The target was a DsrE family protein from an unclassified Flavobacterium, possibly a single domain of it. The site spanned a hydrophobic N-terminal helix and the loop after it, a charged loop, and a second helical patch.

Target sequence: MKNILLLSVFLMLVNPVKAQEKETAHRVVFQMTSAEIAEQKGLLNNIDNLIKLWKDDVTIHVVIHGPGIALVLAEKTTFKADLTRLIDSGVVFKVCENTLKQKGIDKKAIRNNMQFVPSGIAEIILKQEQGWSYIKSNF

Starting minibinder, with 77 residues and two helices: SLEEVQGIAAQVRQIRRQPWIKRRFVQESQQRYRQQGLSQEDEQLFEAAKALLDAMIKPLKKMSEVLLEMILALEEQ

Computed backbone of the complex, before any changes:
Amino acid sequence: MKNILLLSVFLMLVNPVKAQEKETAHRVVFQMTSAEIAEQKGLLNNIDNLIKLWKDDVTIHVVIHGPGIALVLAEKTTFKADLTRLIDSGVVFKVCENTLKQKGIDKKAIRNNMQFVPSGIAEIILKQEQGWSYIKSNF
Amino acid sequence: SLEEVQGIAAQVRQIRRQPWIKRRFVQESQQRYRQQGLSQEDEQLFEAAKALLDAMIKPLKKMSEVLLEMILALEEQ
């Protein structure tokens, strides 16, 4: 029993977790639709709190559509350094292309390191169907 | 270049997830064995495994912090 337990723990430590590298215990999709600075800051604070709590065992996506596009405009955002830090932490920001079309905004006006999705609402639906937790960013 | 540093930072982040995932498996195994009774020596084995994994996480986290500072400095240029 003792030798088998020691070997089992050792094998857990040295073997790579191949299929499980893509799965964290927590998966969260945030919806950001607000141009208000206080609500944008509230989103970033909530993300920071989850990263502090769960560290590398959380995957966070942020879907941005409607007036929320103001958060990721390269020349207008007040949160450039915060966004860089969160992207470096692995947070994925997804910008709604339908919002860009409706507002006449060129993708070049969006800061670097953003993903684009055809429809913000559709992306949120897909994540929920895949078992992600959904949070609307209201404050 | 900024893109190169960002690429390295992403690779470090992926490497950093391995010890966290393994730590969860060790913790879950420890909890299962507690239901059957663990000796103090067996508890110490699980704690040592978690401590080793935590020791792997700390330097990778420091490296990520350095890379972030480089990214922020490059963005200011």

Binder helix 1 lay mainly against the loops, including target K55, D56 and D57. Helix 2 reached from target L5, V9 and L13 to target T84 and D88. Structures and effects on binding were all computed, not measured. Each trial applied swaps to the incumbent, the best design so far. Residues belong to the binder unless labelled as the target's.

## Trial 1

A9S+K61E changed a helix 1 alanine that grazed target D88 and a helix 2 lysine with no steady contact. The variant was predicted to bind better and became the incumbent. S9 hydrogen-bonded to target D88, and E61 brushed target K55. Elsewhere, I21 gained packing on target K22, and F25 on target E21. A small hydroxyl beside a carboxylate plausibly helped, although neither swap was tested alone.

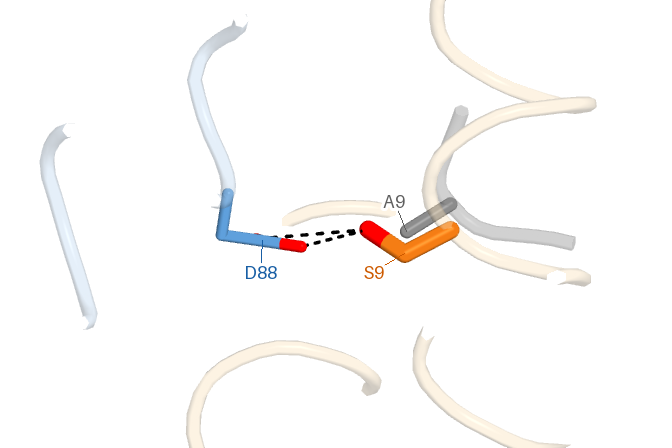
A9S beside target D88, with the old side chain in gray, the new one in orange and target residues in blue. Each close-up shows one of several predicted models, with close polar atoms joined by dashes; the text follows the consensus of the predictions, so the two can differ.

## Trial 2

In L45M+E65K, both on helix 2, the leucine had packed on target L5, L6 and V9, while the glutamate had no stable partner. Predicted binding improved, and both swaps were kept. M45 held target L5 and L6 but released V9, and K65 remained unpartnered. W20 gained a hydrogen bond to the target W54 backbone and packing on target D57. Flexible methionine may have let the binder settle differently, but the contacts did not establish the cause.

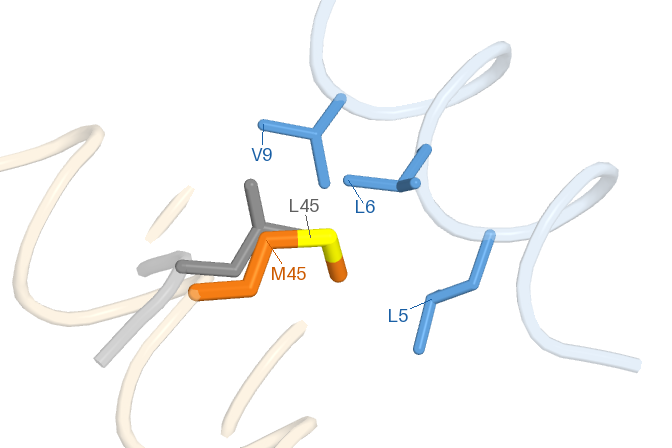
L45M with target L5, L6 and V9.

## Trial 3

I71M+E75L altered the end of helix 2. I71 had rested on target D88, while E75 had packed on and hydrogen-bonded to target T84 and formed a salt bridge with target R111. This design was predicted to bind far worse and was dropped. It could not be placed reliably on the target. Leucine can make neither of the glutamate's polar bonds, a likely cost, though M71 may have contributed.

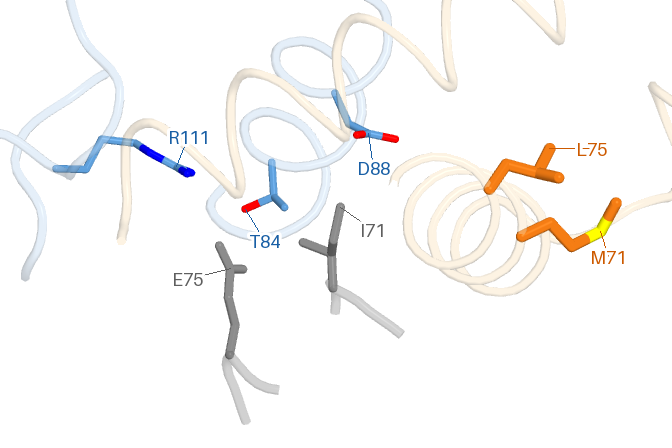
I71M+E75L superimposed on the incumbent, with target T84, D88 and R111.

## Trial 4

R17K+K22Q replaced two basic residues in helix 1. R17 had hydrogen-bonded to the backbone of target K22. The binder's own K22 had bonded to the backbone of target L13 and N15 and packed on target L13 and V17. Predicted binding was about the same, so the incumbent stayed. K17 packed on target D56, and Q22 bonded to the target M12 backbone. F25 gained target M12, while I21 lost target V17. Both new side chains were still long hydrogen-bond donors, which may explain the tolerance.

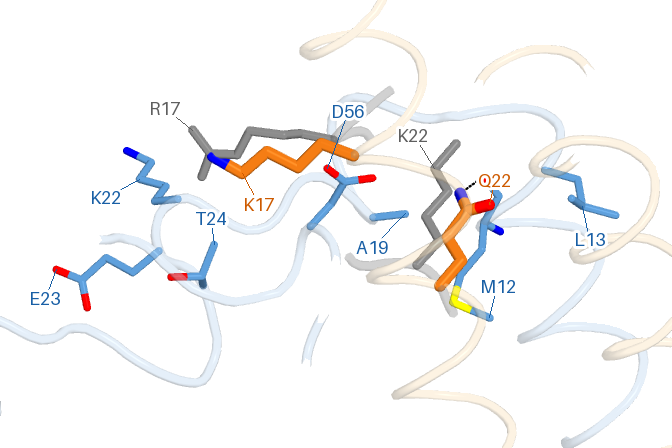
R17K+K22Q near target M12, L13, K22 and D56.

## Trial 5

Q18A+F46L shortened a side chain on each helix. Q18 had packed on target V17 and hydrogen-bonded to its backbone, and F46 had covered target L5 and V9. The pair was predicted to bind far worse and was discarded. No dependable binding geometry emerged. Losing the amide and the aromatic ring probably loosened the hold on the target's N-terminal helix and loop.

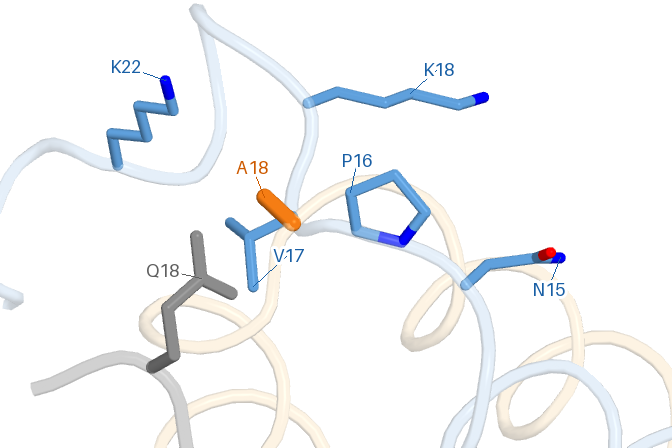
Q18A superimposed on the incumbent, near target N15, P16 and V17.

## Trial 6

F25L+A49G changed a helix 1 ring lying against target E21 and a helix 2 alanine that lightly touched target V9 and L13. The prediction was for far worse binding, and neither swap was kept. The arrangement of the complex became uncertain. Such modest contacts hardly explained the loss; glycine may have destabilized helix 2 where it faced the hydrophobic patch.

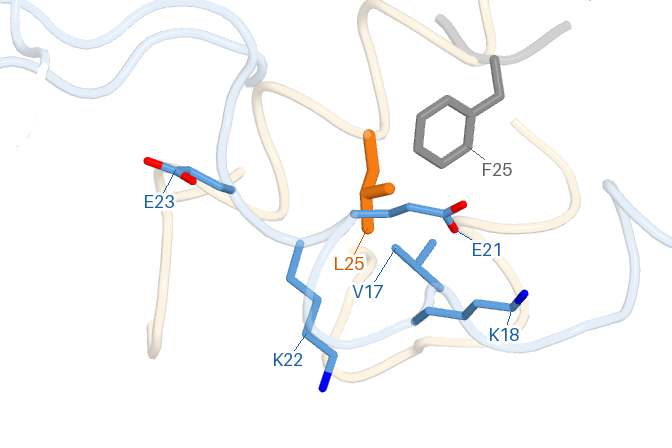
F25L superimposed on the incumbent, near target V17, E21 and K22.

## Trial 7

Q6S+R16Y acted on helix 1, where Q6 had hydrogen-bonded to target N113 and R16 had packed on target D56 and formed a salt bridge with it. Predicted binding was far worse, leaving the incumbent in place. The variant had no trustworthy docked position. Tyrosine lacks the charge to pair with aspartate, and serine may have been too short to reach target N113.

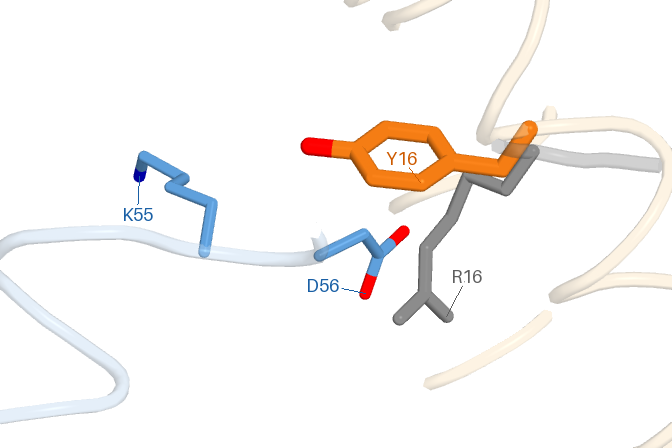
R16Y with target K55 and D56.

## Trial 8

P19L replaced a helix 1 proline that had no lasting contact with the target. The variant was predicted to bind far better and took over as incumbent. L19 made no steady contact either. R17 gained a hydrogen bond to the target D56 backbone, while W20 gave up its contacts with target W54 and D57. Proline cannot donate a helical backbone hydrogen bond, so leucine probably steadied the helix that presented R16, R17, Q18 and W20.

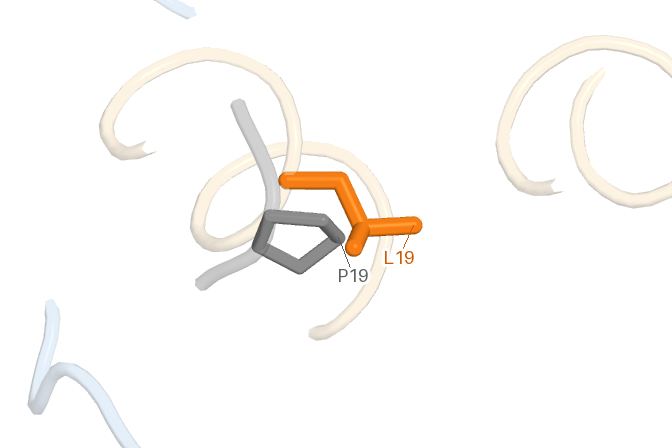
P19L, with no target residue near enough to be drawn.

## Trial 9

W20D+M45F exchanged a helix 1 tryptophan packed on target K55 and D56 and the helix 2 methionine on target L5 and L6. This combination was predicted to bind far worse and was set aside. D20 bonded to the target D56 backbone but brought two negative charges together, and F45 shifted to target L6 and V9. R24 lost its bond to the target E23 backbone. Repulsion and the missing ring probably outweighed gains that included a salt bridge from E61 to target K55.

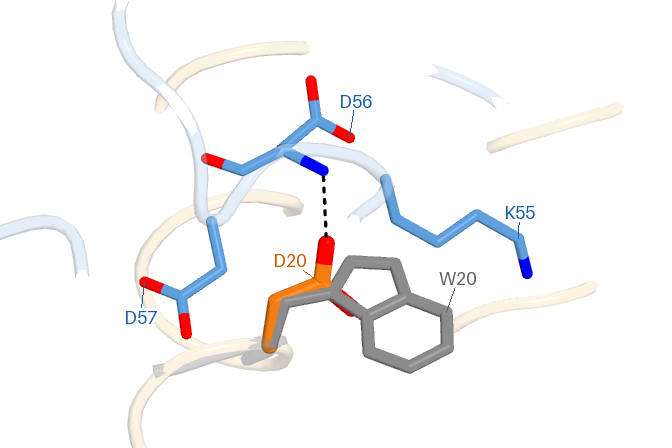
W20D beside target K55, D56 and D57.

## Trial 10

Q6N+I71T changed two peripheral residues: Q6 now only skimmed target N113, and I71 skimmed target T84 and D88. Binding was predicted to be far worse, and the incumbent remained. N6 had no regular partner, and T71 just reached target T84. These small differences did not account for the result. Both replacements favor helices less than the originals, which may have mattered.

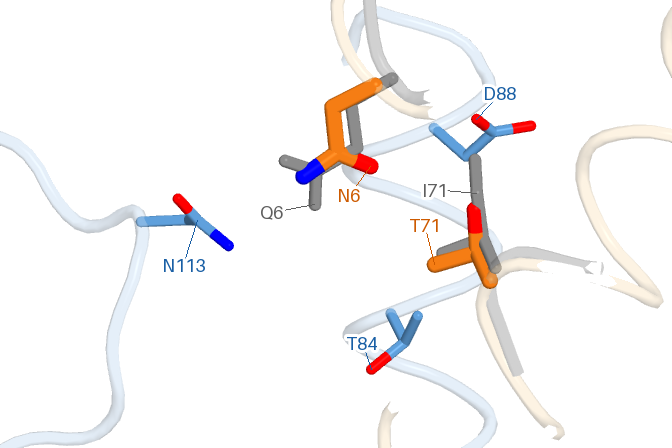
Q6N+I71T with target T84, D88 and N113.

## Trial 11

Q14R+R24Y lay in helix 1. Q14 had grazed target A19, whereas R24 had bonded to the target E23 backbone, packed on target A25 and D57, and formed a salt bridge with the latter. The design was predicted to bind far worse and was not retained. R14 found no steady partner. Y24 bonded to the target L53 backbone and packed on target W54 and D57, apparently a poor substitute for the charge pair.

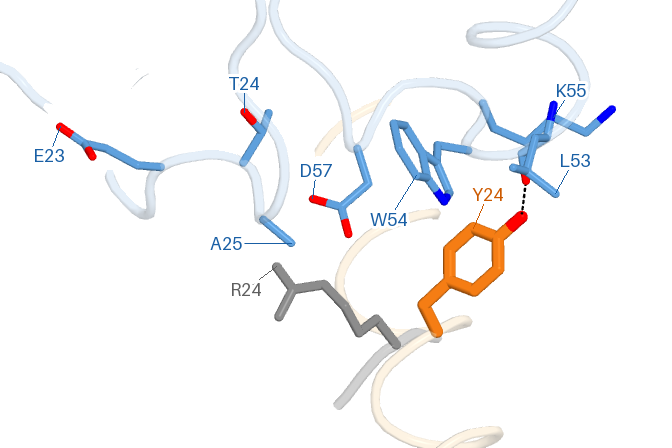
R24Y near target E23, A25, L53, W54 and D57.

## Trial 12

W20F+F25Q changed two helix 1 aromatics. W20 had leaned on target K55 and D56, while F25 no longer had a consistent contact. The variant was predicted to bind worse and was passed over. F20 kept both partners, Q25 hydrogen-bonded to target E21, and I21 gained target K22, but Q18 lost its packing on target V17. The smaller ring may have covered the loop less well, or F25 may have supported the binder's fold.

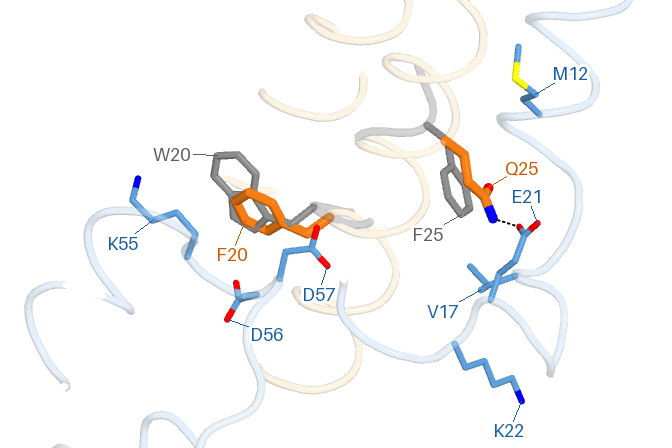
W20F+F25Q near target E21, K55 and D56.

## Trial 13

R17K+R32Q replaced two helix 1 arginines. R17 had packed on target A19 and T24 and bonded to the target D56 backbone; R32 had no persistent contact. Predicted binding was essentially unchanged, and the incumbent stood. K17 packed on target T24 and D56, while Q32 stayed free. As in trial 4, a long, positive side chain seemed sufficient at position 17.

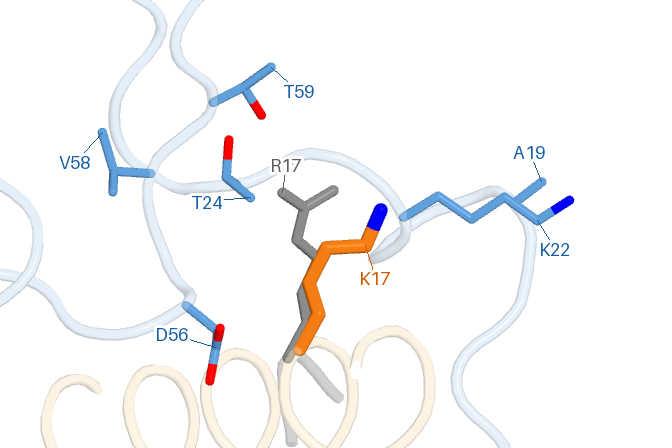
R17K with target A19, T24 and D56.

## Trial 14

R13S+Q14S shortened neighbors in helix 1. R13 had bonded to the target D88 backbone and packed on target S89 and G90, and Q14 had brushed target A19. Far worse binding was predicted, so the swaps were dropped. S13 scarcely reached target D88, S14 had no steady contact, and Q18 lost its packing on target V17. Serine probably lacked the reach that arginine had supplied.

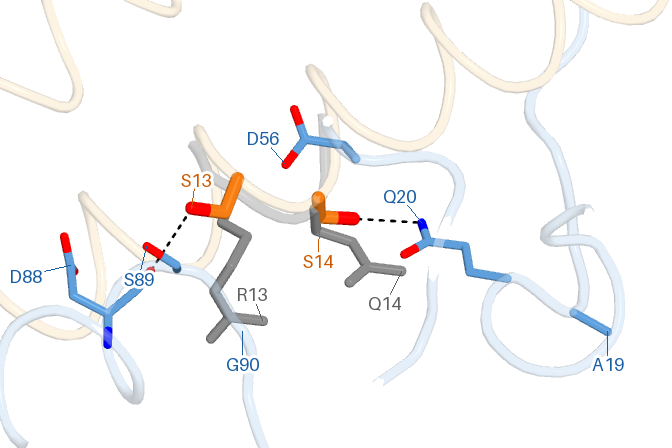
R13S+Q14S near target A19, D88, S89 and G90.

## Trial 15

L68F+E75L altered helix 2, where L68 had packed on target R85 and D88 and E75 had engaged target T84 and R111. The pair was predicted to bind far worse and was not carried forward. Its placement could not be modelled with confidence. The larger ring may have crowded the target helix, but the parallel with trial 3 pointed toward E75L, which was never tested alone.

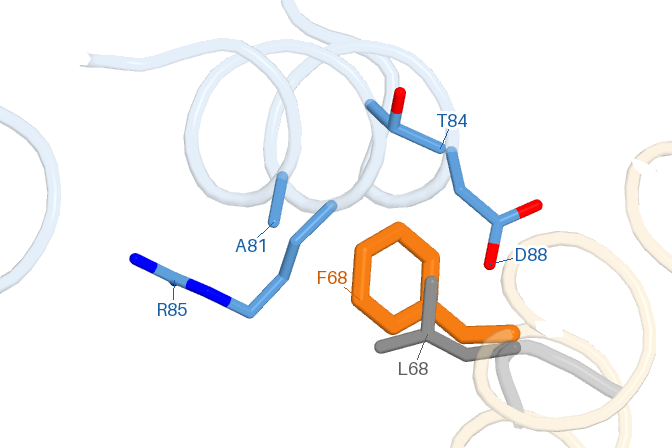
L68F superimposed on the incumbent, with target A81, T84, R85 and D88.

## Trial 16

R16M+F46W replaced the arginine paired with target D56 and the phenylalanine covering target L5 and V9. Predicted binding was again far worse, and the incumbent held. M16 made only glancing contact with target D56, W46 retained only target V9, and Q18 no longer packed on target V17. The missing salt bridge and a poorly fitting larger ring were both plausible causes.

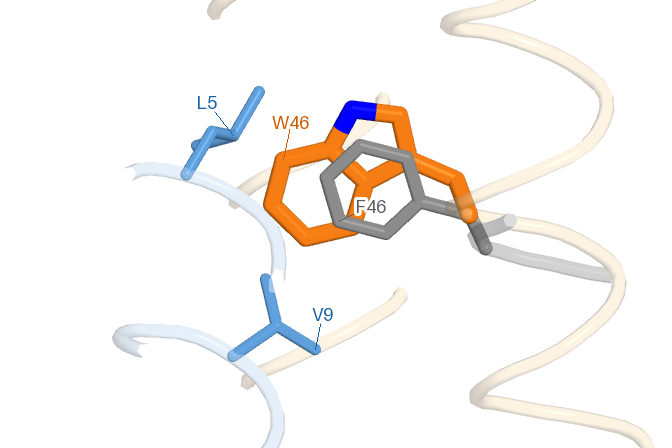
F46W with target L5 and V9.

## Trial 17

R16N+R17Y changed adjacent helix 1 arginines. R16 had formed the salt bridge with target D56, while R17 had bonded to that residue's backbone and packed on target A19 and T24. The variant was predicted to bind far worse and was discarded. No reliable complex was obtained. Removing both positive charges beside an acidic loop was the likely reason.

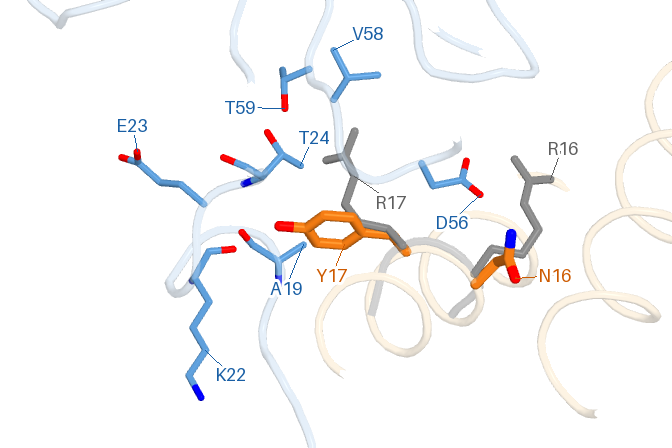
R16N+R17Y superimposed on the incumbent, near target A19, T24 and D56.

## Final design and target preferences

The best design came from trial 8 and carried A9S+P19L+L45M+K61E+E65K. It had a confidently modelled interface and was predicted to bind far better than the start.

Final sequence: SLEEVQGISAQVRQIRRQLWIKRRFVQESQQRYRQQGLSQEDEQMFEAAKALLDAMIKPLEKMSKVLLEMILALEEQ

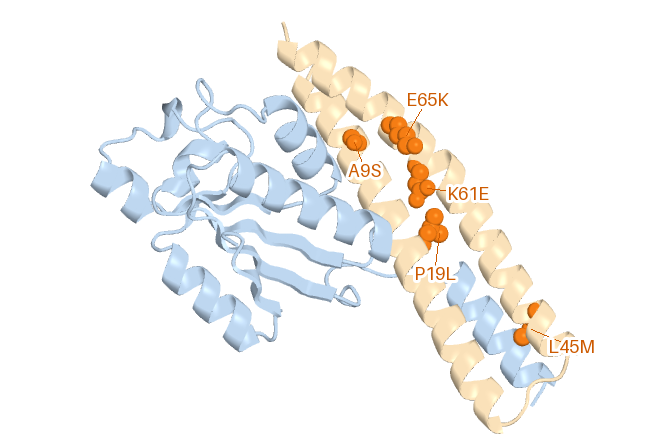
The final complex, with the target in pale blue, the binder in pale orange and side chains that differ from the start as orange spheres.

Only P19L was tested alone, so the other preferences were inferred from paired swaps and contacts. The predictions favored leucine over proline at position 19, probably for a steadier helix. At target D56 and D57, they favored R16 and R24 for salt bridges, arginine or lysine at 17, and the large ring of W20. The backbone around target M12 to V17 suited donors such as Q18 and lysine or glutamine at 22.

The target's hydrophobic helix was met by Y33, M45, F46 and L53, and variants with a smaller or larger residue at 46 were predicted to bind far worse. Around target T84 and D88, the predictions favored the hydroxyl of S9, the reach of R13, aliphatic packing from L68 and L72, and E75 paired with target R111. They argued against neutralizing positions 16, 24 or 75, placing an acid at 20, or putting weak helix formers into either helix, even where target contact was slight.